Q: The target is a DUF4828 domain-containing protein from Latilactobacillus.

Target sequence: MRIFEFKKPRELFDQTIHQYQQKARSTQASKTATFYAGHWTFDDEKTHKRHTLEITPNLLIQIDHKPLTGKVILLSETELIFLDHFGYQLKITCENHQPVSIYDEAEDTEYPIK

Starting minibinder: NPVRFTEAEAREFLELIRGELPPEEYERLAALVLADPENLEEVLRDFLSQDYPEGFHVMRGFAAILRRVRARRAQ

Computed backbone of the complex, before any changes:
């Protein structure tokens, strides 16, 4: 029916633009997540313990091979903020597409990532 | 500038974490805490750092309990 198709050209155009914009944002978020994905370590100088940090491309975060319980609340090219279920933030700072430090609000301590 | 606790606050913390550690470890921690209750947080951190399994994750949960104990002081 031509009348039905004609009445929707502006709406179809807007839907197409929104679909394209949503896909572009999802692709950018996936690309940005890869800056953090990997396997690293950080040292706690107070306890002389070395911890492992594992981040998947889907932003599953494990410390010492155990998943953190919570959710990522911010992801950018310079930082990732994870909010745990206790209400503490863990902030991973990124430079040159690579994690360089982790701030743990629960301990009020920042660790270099190796 | 470590946060200082009273003996009453240290005892409240110990009751809140009862059952979160094996009984022998709990009793050992409780003895250490009650010997130096004002430095509860430092005592706790030192205790969990000695090859305790999952110490990083346990400390986060205990930190939240410490925050609750401290919040009662502000009220």
């Amino acid at each position: 029916m031509r009348i039905f198709e004609f009445k929707k050209p502006r709406e179809l155009f807007d839907q197409t633009i929104h679909q394209y914009q949503q896909k572009a944002r999802s692709t950018q978020a996936s690309k940005t997540a890869t800056f953090y994905a990997g396997h690293w370590t950080f040292d706690d100088e107070k306890t002389h313990k070395r911890h492992t940090l594992e981040i998947t491309p889907n932003l599953l975060i494990q410390i010492d091979h155990k998943p953190l319980t919570g959710k990522v609340i911010l992801l950018s090219e310079t930082e990732l903020i994870f909010l745990d279920h206790f209400g503490y933030q863990l902030k991973i700072t990124c430079e040159n597409h690579q994690p360089v430090s982790i701030y743990d609000e629960a301990e009020d301590t920042e660790y270099p990532i190796k | 500038n470590p946060v200082r606790f009273t003996e009453a606050e240290a005892r409240e913390f110990l009751e809140l974490i009862r059952g979160e550690l094996p009984p022998e470890e709990y009793e050992r921690l409780a003895a250490l805490v009650l010997a130096d209750p004002e430095n509860l947080e430092e005592v706790l951190r030192d205790f969990l750092s000695q090859d305790y399994p999952e110490g990083f994750h346990v400390m986060r949960g205990f930190a939240a309990i410490l925050r609750r104990v401290r919040a009662r002081r502000a009220q």

All structures here are modelled, and all effects on binding are predicted from them rather than measured.

What does the binder mutation E25A do?

A: E25A is predicted to be tolerated, with no real gain, so the starting design remains the running best. Neither glutamate nor alanine at this helix 2 position keeps up any contact with the target.

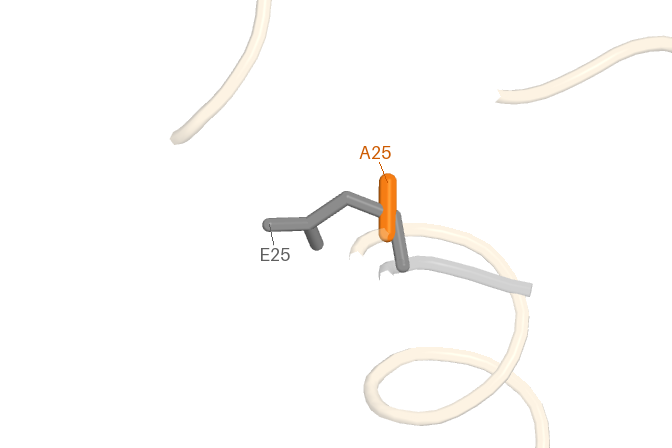
E25A has no target residue near enough to draw; close-ups show the old side chain in gray, the new one in orange and target residues in blue. Throughout, dashed lines are the polar contacts of just the one model drawn; only those that persist from model to model count as bonds in the text.

Q: What about E54Y, in helix 4?

A: This mutant is predicted to bind more tightly and becomes the running best. Tyrosine gives up the glutamate's salt bridge to target K66 but still lies against it. Binder E20 now pairs with K66 and hydrogen-bonds to target H85, while binder L16 meets target F86. In helix 3, binder R45 loses both a repulsion from target K46 and a salt bridge to target E107. The gain may come from this wider rearrangement.

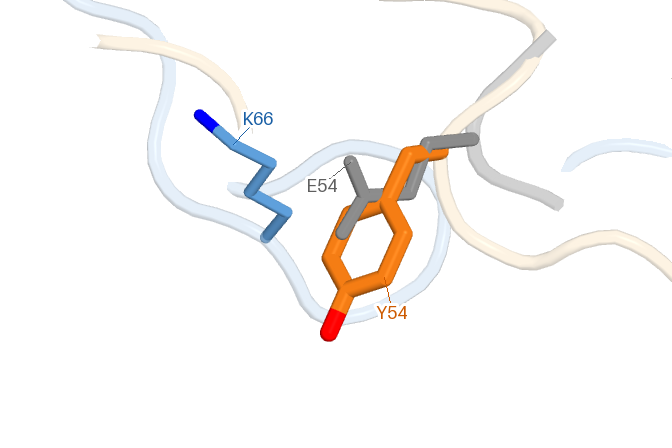
E54Y is shown beside target K66.

Q: How does R60Y, in the same helix, fare?

A: It is predicted to be severely damaging. The arginine forms salt bridges with target D84 and D104 and rests against F86 and L90. The mutant cannot be placed reliably on the target, plausibly because a bulky, neutral ring suits that acidic site poorly.

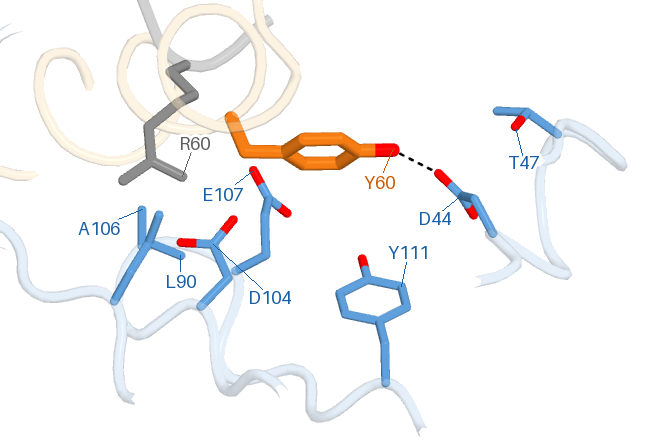
R60Y is shown with target residues including L90, D104 and A106.

Q: And R67K, further along helix 4?

A: R67K outperforms the running best in silico and is kept. Arginine leans on target Y88, whereas lysine only grazes it, and binder H57 gains contact with target I63. The charge is unchanged, and these small shifts do not clearly explain the improvement.

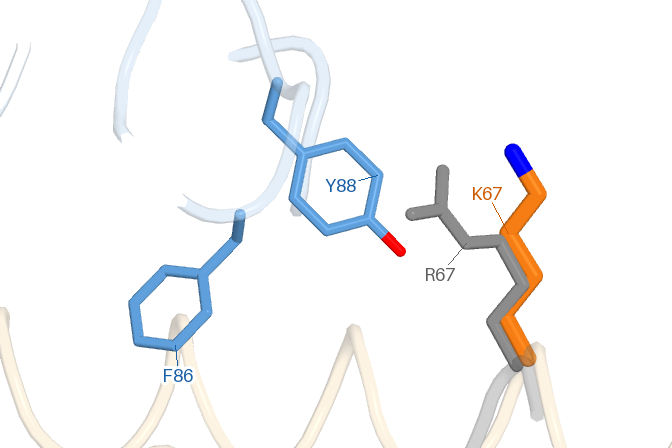
R67K is shown near target F86 and Y88.

Q: What happens with I65Y?

A: The mutation is predicted to be advantageous, and it joins E54Y and R67K. Neither side chain at this helix 4 position steadily touches the target, and binder R60 loses contact with target F86, so the interface offers no evident reason.

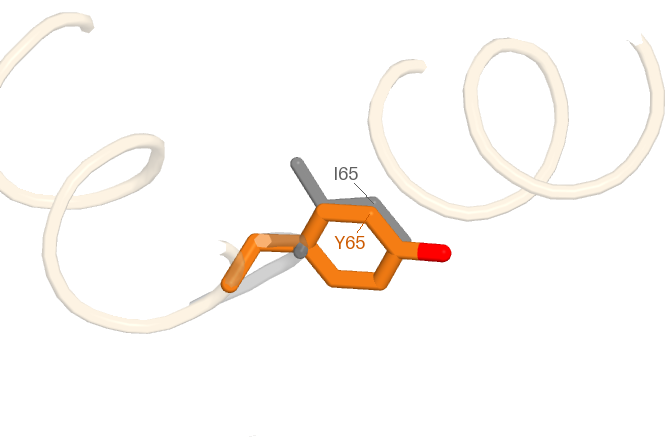
I65Y is shown with no target residue close enough to draw.

Q: What about changing F56I/A64E together in helix 4?

A: The mutant is predicted to bind far more weakly, and its placement is uncertain. In the running best, binder F56 nestles among target F42, H51 and I63, while binder A64 sits against target F86 and Y88. Branched isoleucine may fit the first patch badly, or glutamate may be unwelcome against the rings of the second. The effects cannot be separated.

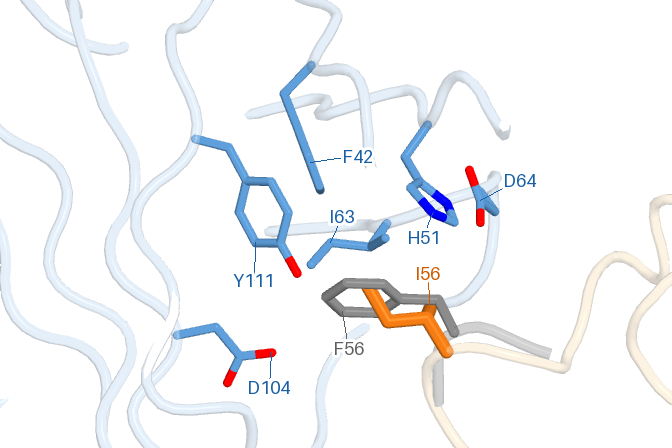
The F56I mutation is shown with target residues including F42, H51 and I63.

Q: What does G61V do?

A: It underperforms in silico. This helix 4 glycine hardly reaches target F86, and valine makes fuller contact. However, binder I17 and E20 lose their contacts with F86, and E20 loses its hydrogen bond to target H85. The added bulk seems to displace helix 1.

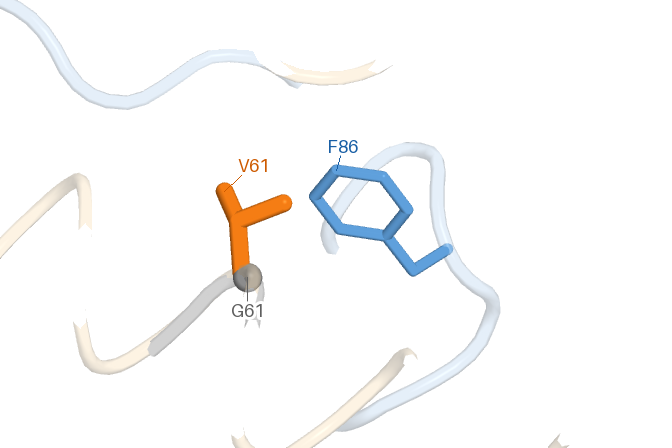
G61V is shown beside target F86.

Q: And in helix 1 itself, E20F?

A: Weaker binding is predicted. The glutamate forms a salt bridge with target K66, hydrogen-bonds to H85 and touches F86. Phenylalanine lies against H85 and F86 but cannot supply those polar bonds, which probably matter more than added nonpolar surface.

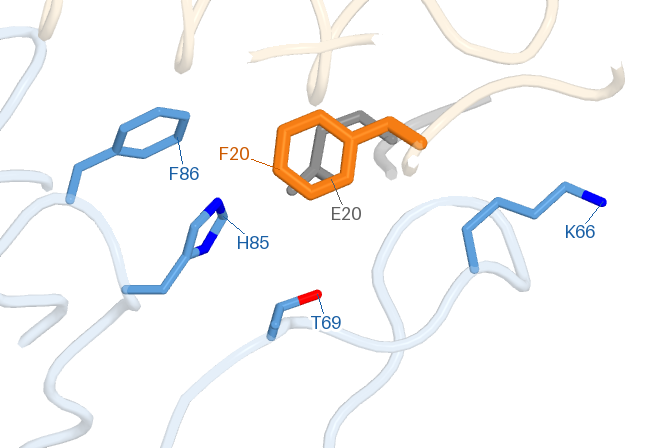
E20F is shown with target K66, T69, H85 and F86.

Q: How about E20Y?

A: E20Y also underperforms the running best in silico. Tyrosine touches target K66, H85 and F86, and the backbone of binder L16 gains a hydrogen bond to H85. Yet the glutamate's polar bonds are gone, and with either ring binder I17 leaves F86. This position appears to prefer a carboxylate.

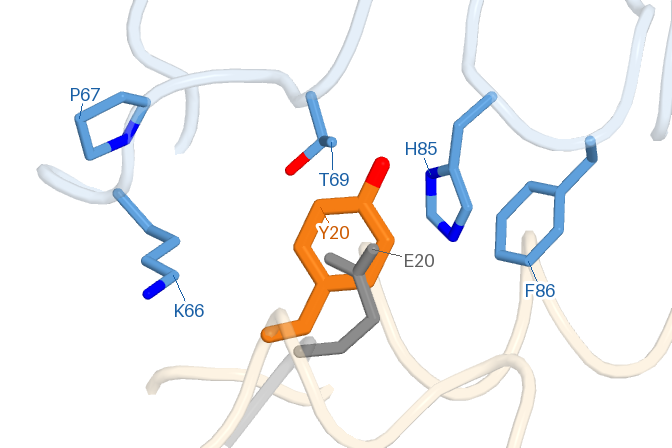
E20Y is shown with target residues including K66, H85 and F86.

Q: What comes of F56H/R60K?

A: The pair is predicted to be highly damaging, and no dependable bound arrangement emerges. Histidine brings a smaller, more polar ring to target F42, H51 and I63. Lysine keeps the charge but lacks arginine's broad hydrogen-bonding group, which here engages target D84, D104 and the backbone of Q89. Either change, or both, could be responsible.

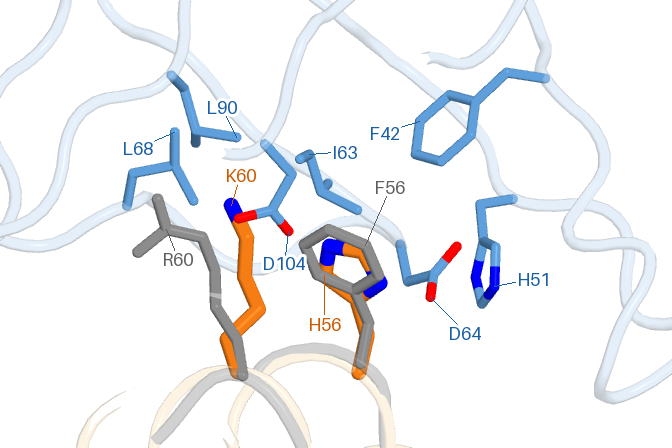
F56H/R60K is overlaid on the earlier design's pose, with target residues including F42, H51, L90 and D104.

Q: What about R60H alone?

A: This mutant is predicted to bind more weakly. Histidine hydrogen-bonds to target D84 and D104 and touches F86 and L90, but the salt bridges disappear. Because histidine is mostly neutral, this suggests that hydrogen bonds alone do not replace arginine's charge and reach.

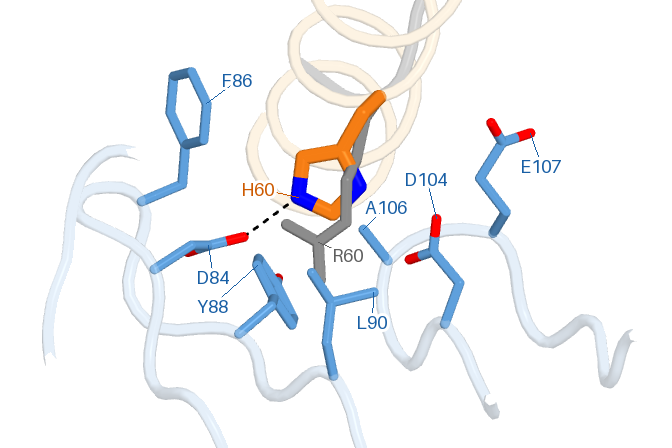
R60H is shown with target residues including D84, F86, L90 and D104.

Q: How does L16I/F56P compare?

A: It underperforms in silico. In helix 1, isoleucine preserves leucine's contact with target F86. In helix 4, proline still meets target H51 and I63 but no longer reaches F42, and binder H57 loses its packing against I63. Losing the large side chain is a likely cause, though neither mutation is isolated.

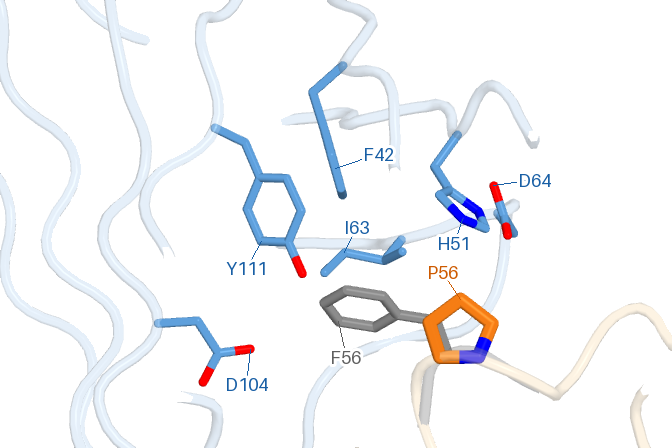
The F56P mutation is shown with target residues including F42, H51 and I63.

Q: And the neighbouring mutation, H57E?

A: H57E is predicted to be damaging. Histidine hydrogen-bonds to the backbone of target I63 and lies against I63 and K66. Glutamate trades these for contact with target L68 and comes close to D84. The lost bond and repulsion between the acids probably both contribute.

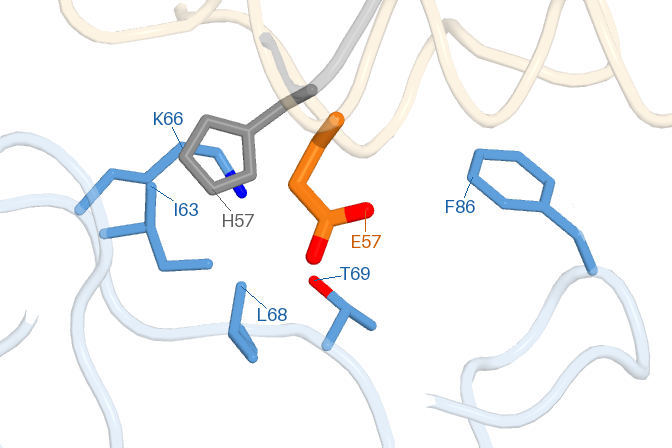
H57E is shown with target residues including I63, K66 and L68.

Q: What does Y52L/Y54E do?

A: Tighter binding is predicted, and this becomes the running best, undoing E54Y. In the loop before helix 4, binder Y52 only brushes target K49, and leucine has no lasting target contact. Binder Y54 by now scarcely meets target K66, while the restored glutamate rests against it. Binder E20 also gains packing with K66, and binder F56 reaches target Y111. Neither mutation can be credited alone, and the preference at position 54 may depend on its surroundings.

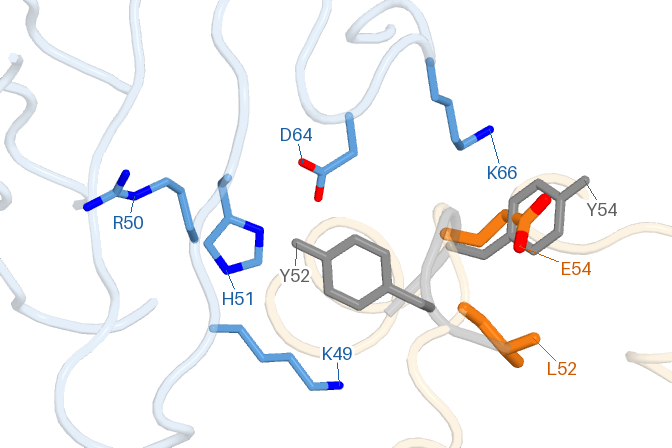
Y52L/Y54E is shown with target residues including K49, H51 and K66.

Q: How does R60H behave in this background?

A: Once again it is predicted to bind more weakly. Hydrogen bonds replace the salt bridges to target D84 and D104, and binder I17 and E20 lose contact with target F86. The repeat strengthens the inference that this site favors arginine's charge.

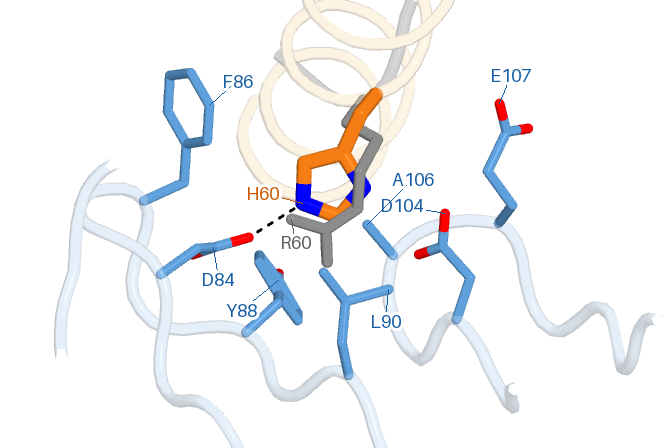
R60H is shown with target residues including D84, L90 and D104.

Q: What about F56M?

A: F56M is predicted to be tolerated, about level with the running best, which keeps its phenylalanine. Methionine retains contact with target F42, H51 and Y111, though not I63. A long, flexible, nonpolar side chain can apparently stand in for the ring.

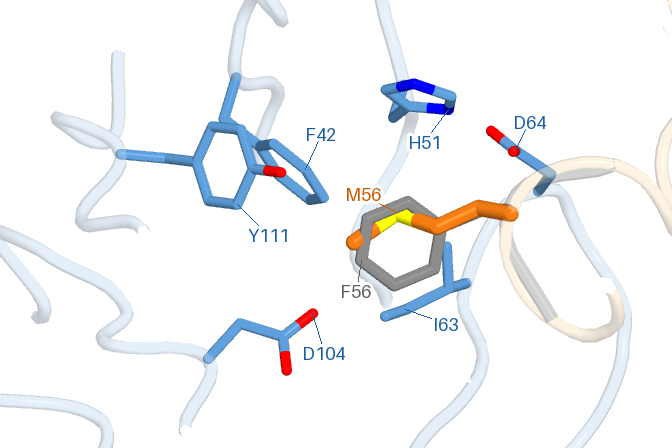
F56M is shown with target residues including F42, H51, I63 and Y111.

Q: What is the effect of A64K?

A: It underperforms by a wide margin in silico. Lysine keeps alanine's contacts with target F86 and Y88 and even adds hydrogen bonds to them. Elsewhere, packing is lost between binder I17 and target F86, binder E20 and target K66, and binder F56 and target Y111. A long, charged residue may unsettle the fit, although the contacts do not fully explain so large a drop.

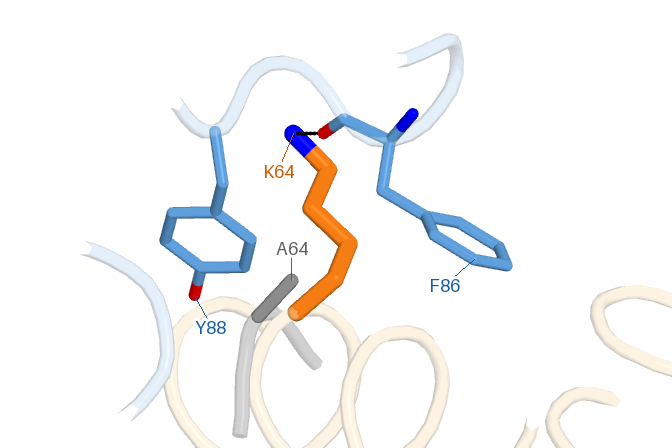
A64K is shown beside target F86 and Y88.

Q: And D51W/R60N?

A: Much weaker binding is predicted. In the loop, aspartate just skims target K49, whereas tryptophan lies against K49 and D64. Asparagine offers only a hydrogen bond to target D104 in place of arginine's salt bridges, and binder K67 loses its salt bridge to target D108. The other position 60 mutants make R60N the likelier cause, but D51W may contribute.

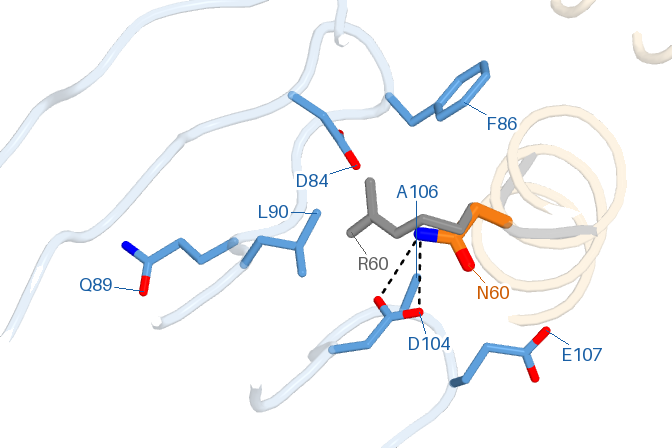
The R60N mutation is shown with target residues including D84, L90 and D104.

Q: How does F56N fare?

A: It is predicted to be strongly damaging, leaving no trustworthy model of the complex. Phenylalanine fills the space among target F42, H51, I63 and Y111, and asparagine is probably too short and polar for that largely nonpolar patch.

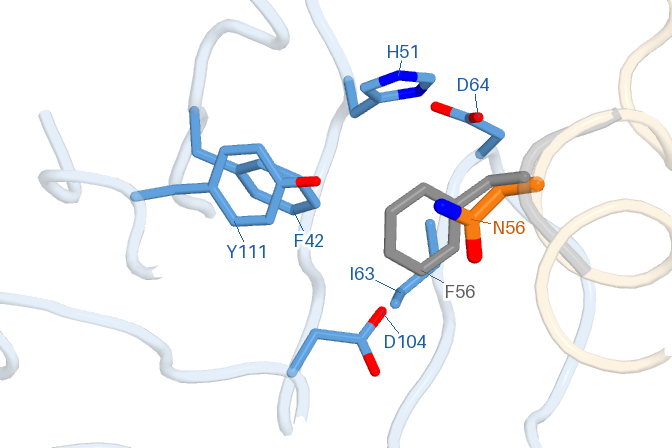
F56N is shown with target residues including F42, H51, I63 and Y111.

Q: Which design is best overall?

A: The one carrying Y52L/I65Y/R67K, with position 54 back at glutamate. It is predicted to bind far more tightly than the start, and its interface is modelled with confidence.

Final sequence: NPVRFTEAEAREFLELIRGELPPEEYERLAALVLADPENLEEVLRDFLSQDLPEGFHVMRGFAAYLKRVRARRAQ

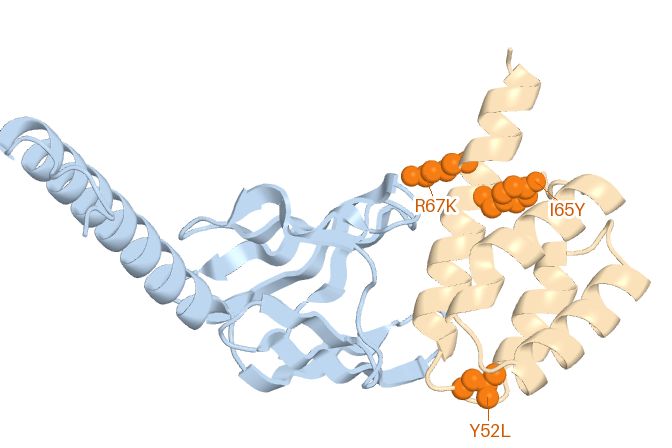
The whole final complex is shown with the target in pale blue, the binder in pale orange and side chains that differ from the start as orange spheres.

Q: What does this target want from a binder?

A: The predictions favor an interface built on binder helix 4. Position 60 wants arginine to pair with target D84 and D104. Position 56 wants a large nonpolar side chain, phenylalanine or methionine, against target F42, H51 and Y111. Histidine at 57 bonds to the backbone of target I63, and the small binder residues G61 and A64 suit the surface around target F86 and Y88. Lysine at 67 ends up reaching target Y88, D108 and the backbone of E105.

From helix 1, the models favor glutamate at 20 for target K66 and H85, with binder L16 and I17 covering target F86. Binder L52 and Y65 belong to the best design, though neither has a steady target contact.

The predictions argue against replacing R60, and against a small polar residue at 56, an acid at 57, added bulk at 61, a long charged residue at 64 or an aromatic ring at 20. They also caution against gaining a local contact at the cost of those helix 1 already makes.